# Nanobody variants against an Amycolatopsis STAS domain-containing protein

Target, a STAS domain-containing protein from Amycolatopsis: MYCFRTIDEPSGLTYTTTERPGGVRVVTIVGDVDAATVETFDEALATGERLVVDLTRVAFLGCAGVRSLLAANNRARLAVVLGGHAVTRSLEATGADVLLEIHPRVGAALADLTPVAEPGREA

Starting nanobody, numbered sequentially along its chain: DVQLVESGGGLVQAGGSLRLSCAASGFTFSDYNMYWGRQAPGKGREWVSGILVIDDIAAYASSVKGRFTISRDNAKNTLYLQMNNLKPEDTALYYCARAGDGSGRRIYWGQGTQVTVSS

A model of the two together, with the target as the first chain:
């Protein structure tokens, strides 16, 4: 269950940030997002007006992490990249997926967030 | 039986405000995520805002961030949408929605309340 589970060992979280054209920032998250690591996760999310959050290397996303994603989504234009079933299920179980822009790959998220758009953009 | 009845829509000038209400019945209101969606003429339905059972945290679509506020009163089984600084592009039929339960993914929609914003 998405909110009940912590790992048996001390959890960890690291992130890296890559600047992309159009003022878009890509933040890649590695590890677990839980109560012990959520402060680091918030730090990772605190930057930029256009943010791609790559969660493909996240093994666990708890309620604290979902809350942090939604808070960041309210502050900025945010797109989330998912690859794994566990994180996808956490977002679906909480219902957060409804209000988040979710993409299967970083490239798709970048195409959506980058402001260089053709006039009369195709839906 | 699940029922969602929206009210509070109307005609308003750009820059104005409206507060929508959704009276809910037929389920334990506090146990479900609640959402507002809208559908403008000639367009598909889009999500506007949601309030989740997880700490009653609110979320908003990019087009309404900073202008709309979702809330609910669990004692009254009522969901609200405070809409400020309305724009003509906010013109739409606004729907209250309840998330499906754990075994079903069906969204339950109300009949909607019309919001028309004149320029």
């Amino acid at each position: 269950m998405y909110c009940f589970r912590t790992i048996d060992e001390p959890s960890g979280l690291t992130y890296t940030t890559t600047e992309r054209p159009g003022g878009v920032r890509v933040v890649t998250i590695v590890g677990d997002v839980d109560a012990a690591t959520v402060e680091t996760f918030d730090e990772a999310l605190a930057t930029g007006e256009r943010l791609v959050v790559d969660l493909t290397r996240v093994a666990f996303l708890g309620c604290a992490g979902v809350r942090s994603l939604l808070a960041a989504n309210n502050r900025a234009r945010l797109a989330v990249v998912l690859g794994g079933h566990a994180v996808t299920r956490s977002l679906e179980a909480t219902g957060a997926d409804v209000l988040l822009e979710i993409h299967p790959r970083v490239g798709a998220a970048l195409a959506d967030l980058t402001p260089v758009a053709e006039p009369g953009r195709e839906a | 039986d699940v029922q969602l009845v929206e009210s509070g829509g109307g005609l308003v000038q750009a820059g104005g405000s409206l507060r929508l209400s959704c009276a809910a019945s037929g389920f334990t209101f506090s146990d479900y995520n609640m959402y507002w969606g809208r559908q403008a003429p000639g367009k598909g339905r889009e999500w506007v805002s949601g309030i989740l059972v997880i700490d009653d945290i609110a979320a908003y679509a990019s087009s309404v961030k900073g202008r709309f506020t979702i809330s609910r009163d669990n004692a009254k089984n009522t969901l609200y949408l405070q809409m400020n600084n309305l724009k003509p592009e906010d013109t739409a039929l606004y729907y209250c929605a309840r998330a499906g339960d754990g075994s079903g993914r069906r969204i339950y929609w109300g009949q909607g309340t019309q919001v028309t914003v004149s320029s």

All structures and outcomes here are computed predictions, and none comes from an experiment.

## Round 1

The binder's Tyr35 hydrogen-bonds to the target's Gly95 backbone and rests against Val98 and Leu99, while binder Asp55 forms a salt bridge with target Arg67. What happens with isoleucine in place of Tyr35 and glutamate in place of Asp55?

Prediction: The modelled interaction gets much weaker than in the starting design, which remains the running best. No reliable pose emerges. Isoleucine cannot supply tyrosine's hydrogen bond, though either swap could be responsible.

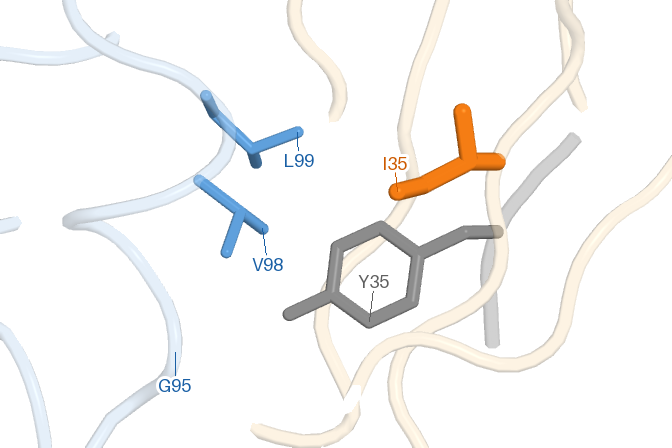
Isoleucine (new, orange) in place of Tyr35 (old, gray), with target Gly95, Val98 and Leu99 (blue). These views use one predicted model apiece and draw its polar contacts as dashes; the text counts only contacts that most of the models share.

## Round 2

Binder Ile54 touches target Cys63, and binder Arg105 grazes target Glu92. How does the design fare with tryptophan in place of Ile54 and phenylalanine in place of Arg105?

Prediction: The calculation strongly disfavors the pair and cannot place the binder confidently. Tryptophan may be too bulky, but its effect is not isolated.

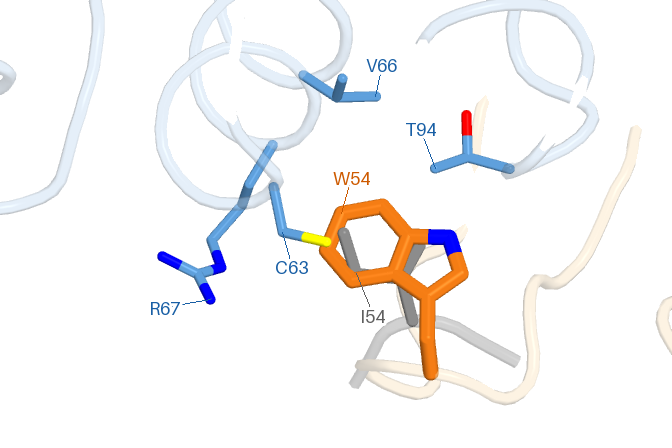
Tryptophan in place of Ile54, near target Cys63, Val66, Arg67 and Thr94.

## Round 3

The binder's Ala59 sits against target Leu99. What does tryptophan in place of Ala59 do?

Prediction: Modelled binding becomes far weaker, with no dependable pose. A space that suits a methyl group probably cannot hold an indole ring.

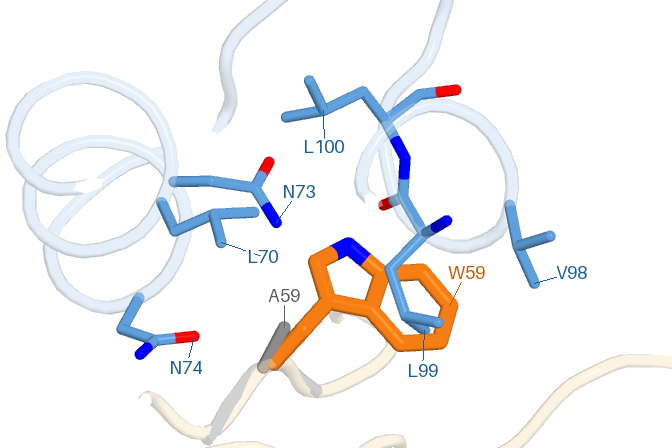
Tryptophan in place of Ala59, overlaid on the earlier pose near target Leu70, Asn74 and Leu99.

## Round 4

Binder Asn33 hydrogen-bonds to the backbone of target Thr94, and binder Leu52 contacts target Leu70, Gly95 and Ala96. What follows from isoleucine in place of Asn33 and methionine in place of Leu52?

Prediction: This variant is heavily disfavored by the calculation, and its placement is uncertain. Losing asparagine's hydrogen bond is a plausible cause, although methionine may also fit poorly.

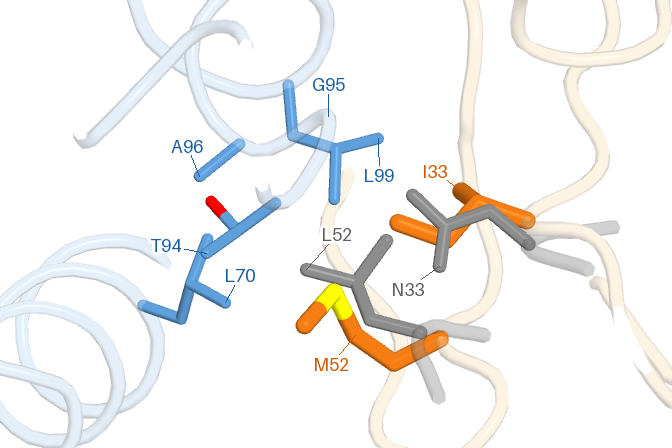
Isoleucine in place of Asn33 and methionine in place of Leu52, near target Leu70, Thr94, Gly95 and Ala96.

## Round 5

Binder Tyr35 offers its ring to target Val98 and Leu99, and its hydroxyl to the target's Gly95 backbone. What about phenylalanine in place of Tyr35?

Prediction: The modelled interaction gets weaker, and no trustworthy pose remains. Only the hydroxyl is removed, suggesting that its hydrogen bond helps position the binder.

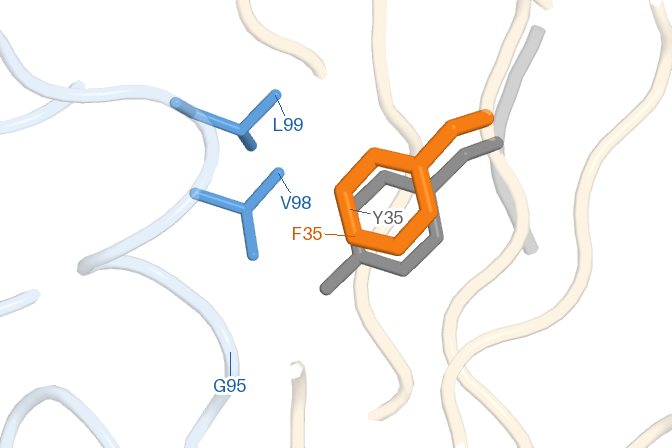
Phenylalanine in place of Tyr35, beside target Gly95, Val98 and Leu99.

## Round 6

Ile107, in the binder's CDR3 loop, makes no consistent contact with the target. What comes of phenylalanine in place of Ile107?

Prediction: The modelled interaction gets stronger, and this variant becomes the running best. Phe107 reaches target Val98, which binder Tyr35 and Trp47 already touch. The longer side chain probably helps bury this hydrophobic helix residue.

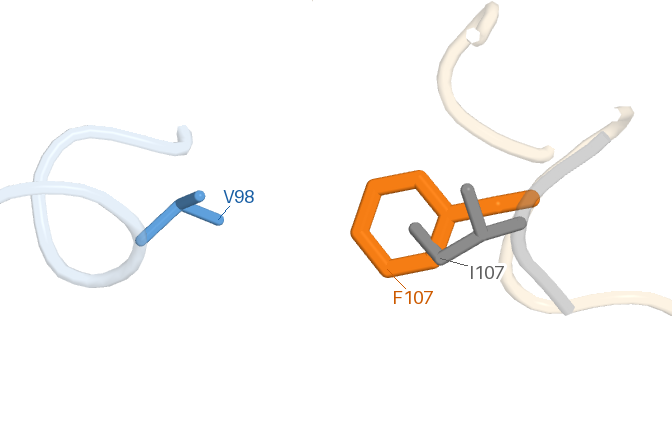
Phenylalanine in place of Ile107, with target Val98.

## Round 7

Binder Ile57 lies against target Arg67 and Leu70, while binder Tyr35 meets target Gly95, Val98 and Leu99. What is the effect of glutamine in place of Tyr35 and arginine in place of Ile57?

Prediction: Computed binding falls far below the running best, without a reliable pose. Glutamine lacks the aromatic ring, and arginine brings positive charge near target Arg67, so both could contribute.

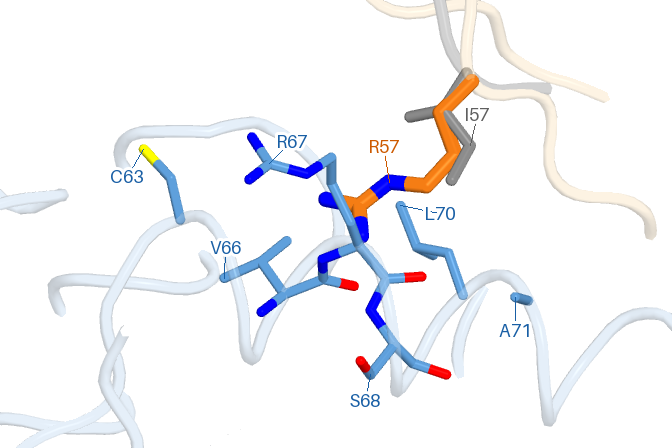
Arginine in place of Ile57, overlaid on the earlier pose near target Arg67, Leu70 and Ala71.

## Round 8

Binder Asp55 pairs with the charge of target Arg67, while binder Gly102 has no lasting target contact. How does the calculation respond to leucine in place of Asp55 and tyrosine in place of Gly102?

Prediction: It favors the pair, and both join Phe107 in the running best. Leu55 nestles against target Cys63, Val66, Arg67 and Thr94, and its backbone hydrogen-bonds to Arg67. Binder Asp56 gains a backbone hydrogen bond to that arginine too. Binder Ile54 and Ile57 reach target Met1 and Ala71, respectively, while binder Tyr60 loses its packing against target Asn74.

Hydrophobic burial along this helix may outweigh the lost salt bridge. Tyr102 makes no steady contact, but neither swap is tested alone, so the credit cannot be assigned.

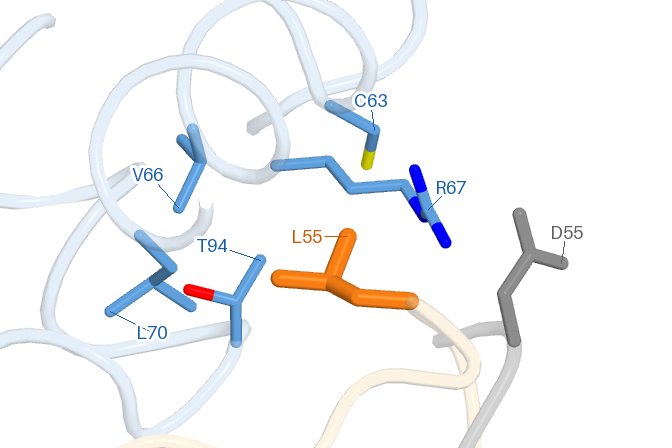
Leucine in place of Asp55, among target Cys63, Val66, Arg67, Leu70 and Thr94.

## Round 9

Binder Leu55 now covers target Cys63, Val66, Arg67 and Thr94, and binder Asn33 bonds to that threonine's backbone. What results from arginine in place of Asn33 and glutamine in place of Leu55?

Prediction: A much weaker modelled interaction results, with no convincing pose. Arginine may be too long for asparagine's role, and glutamine may be too polar for leucine's patch.

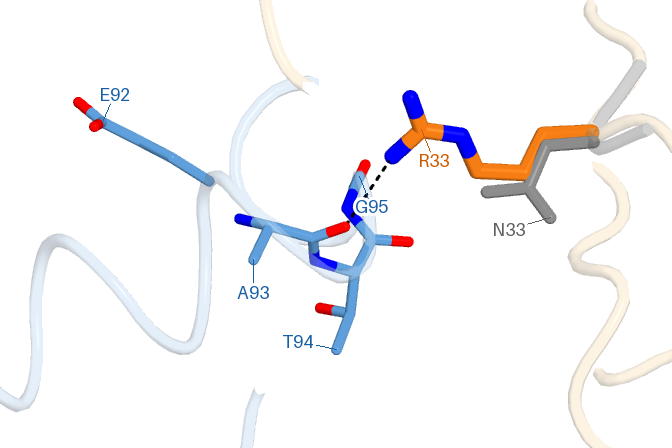
Arginine in place of Asn33, near target Glu92, Ala93, Thr94 and Gly95.

## Round 10

Binder Ile54 touches target Met1 and Phe4, and binder Asn33 retains its bond to target Thr94. What happens with leucine in place of Asn33 and valine in place of Ile54?

Prediction: The combination is strongly disfavored by the calculation. Leu33 only brushes target Thr94 and Gly95, and Val54 keeps target Met1 but loses Phe4. The missing hydrogen bond, the reduced packing or both may account for the drop.

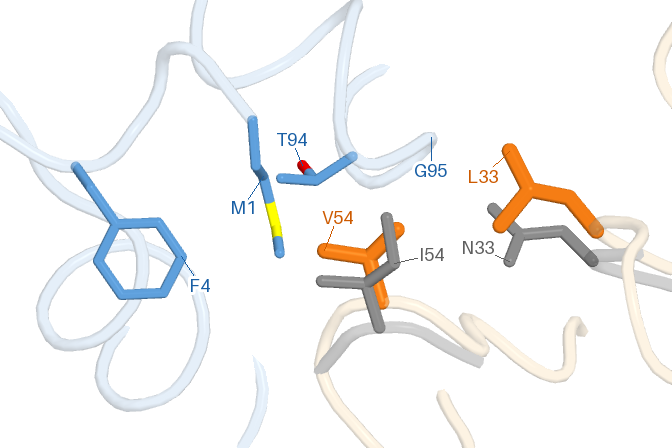
Leucine in place of Asn33 and valine in place of Ile54, with target Met1, Phe4, Thr94 and Gly95.

## Round 11

Binder Asp56 hydrogen-bonds through its backbone to target Arg67. How does phenylalanine in place of Asp56 compare?

Prediction: Modelled binding weakens. The backbone bond survives, but binder Ala59 loses a contact with target Leu70. The contacts at position 56 do not explain the result, though a small loop shift or the loss of negative charge near the arginine might.

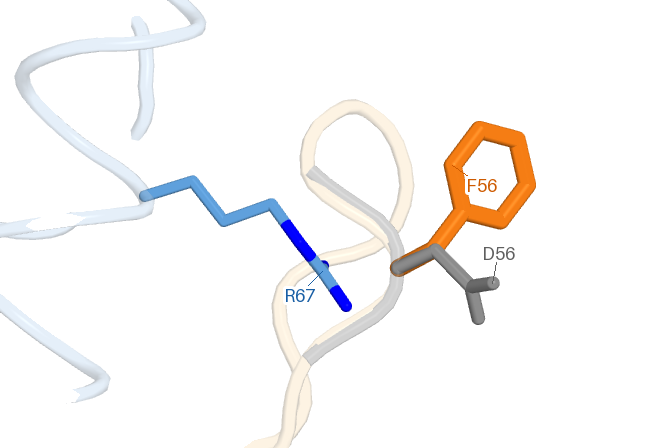
Phenylalanine in place of Asp56, beside target Arg67.

## Round 12

Binder Ile57 rests on the target helix at Arg67, Leu70 and Ala71. What does aspartate in place of Ile57 do?

Prediction: The modelled interaction gets far weaker. Asp57 scarcely reaches target Arg67. Binder Asp56 and Ala58 lose their backbone bonds to target Arg67 and Asn74, and binder Ile54 leaves target Met1. Isoleucine's nonpolar bulk probably seats the whole CDR2 loop in a way that a charge complementary to arginine cannot.

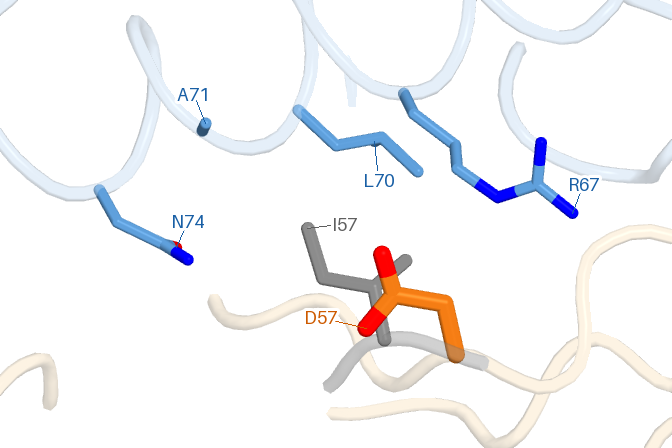
Aspartate in place of Ile57, with target Arg67, Leu70, Ala71 and Asn74.

## Round 13

Binder Ala59 touches target Leu70 and Leu99, beside the helix contacts of binder Ile57. What about glutamine in place of Ile57 and phenylalanine in place of Ala59?

Prediction: The calculation disfavors this by a wide margin and settles on no clear pose. Polarity at 57 and crowding at 59 are both plausible causes, in line with rounds 12 and 3.

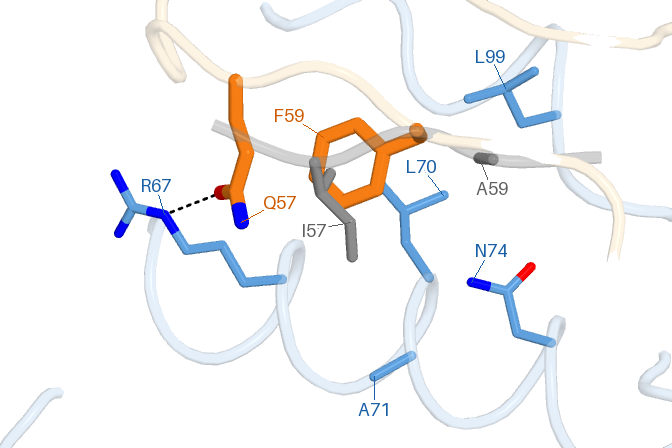
Glutamine in place of Ile57 and phenylalanine in place of Ala59, near target Arg67, Leu70, Ala71 and Leu99.

## Round 14

Binder Arg106 forms a salt bridge with target Asp97, and binder Tyr35 engages target Gly95, Val98 and Leu99. What follows from serine in place of Tyr35 and tyrosine in place of Arg106?

Prediction: Computed binding is much weaker, and the pose is uncertain. Serine is probably too short to stand in for tyrosine, and Tyr106 cannot form a salt bridge. Either loss could matter.

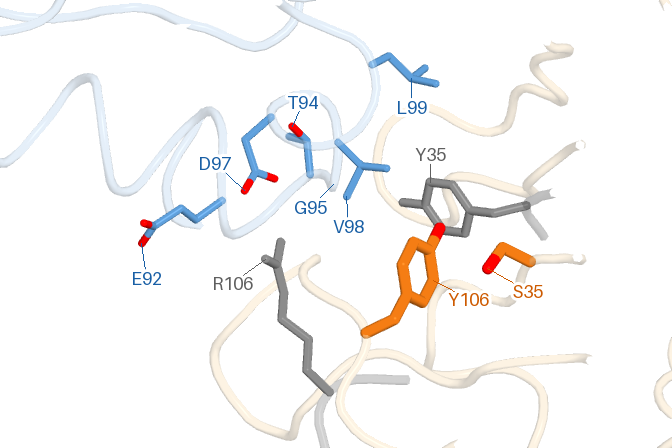
Serine in place of Tyr35 and tyrosine in place of Arg106, near target Gly95, Asp97, Val98 and Leu99.

## Round 15

Binder Ile57 contacts target Arg67, Leu70 and Ala71, and the backbone of binder Ala58 bonds to target Asn74. How does the design fare with valine in place of Ile57 and asparagine in place of Ala58?

Prediction: It is disfavored by the calculation. Val57 only skims target Arg67 and Leu70, and Asn58 hardly meets target Asn74. Binder Asp56 and Tyr60 lose backbone bonds to target Arg67 and Asn74, and binder Ala59 parts from target Leu70. Either swap may loosen the loop's fit against the helix.

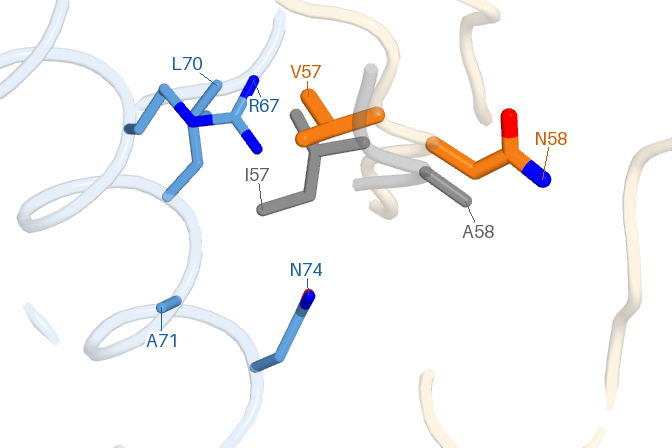
Valine in place of Ile57 and asparagine in place of Ala58, with target Arg67, Leu70, Ala71 and Asn74.

## The overall best and what the target wants

The best design comes from round 8, with leucine in place of Asp55, tyrosine in place of Gly102 and phenylalanine in place of Ile107. Its modelled interaction is far stronger than the starting design's, and its interface is confidently predicted.

Final sequence: DVQLVESGGGLVQAGGSLRLSCAASGFTFSDYNMYWGRQAPGKGREWVSGILVILDIAAYASSVKGRFTISRDNAKNTLYLQMNNLKPEDTALYYCARAGDYSGRRFYWGQGTQVTVSS

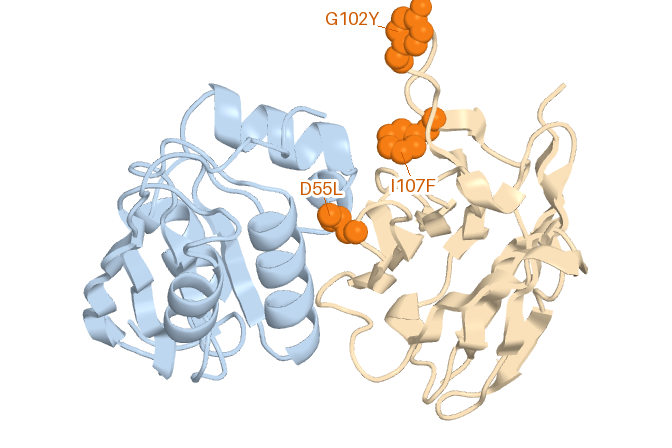
The whole final complex, with the target pale blue, the binder pale orange and side chains that differ from the start as orange spheres.

The predictions favor a binder that covers two target patches. Along the helix from target Cys63 to Asn74, they favor nonpolar side chains in CDR2: leucine at 55, isoleucine at 57 and a small alanine at 59. The binder's backbone adds hydrogen bonds to target Arg67, Asn73 and Asn74.

From target Thr94 to Leu99, they favor binder Asn33 and Tyr35 bonding to the target backbone, with the rings of binder Tyr35, Trp47 and Phe107 gathered around target Val98. Binder Arg106 adds a salt bridge to target Asp97.

Single swaps argue against removing the hydroxyl at binder position 35, or placing phenylalanine at 56, negative charge at 57 or a large ring at 59. The predicted preferences at 33, 55 and 106 rest on paired swaps and are less certain.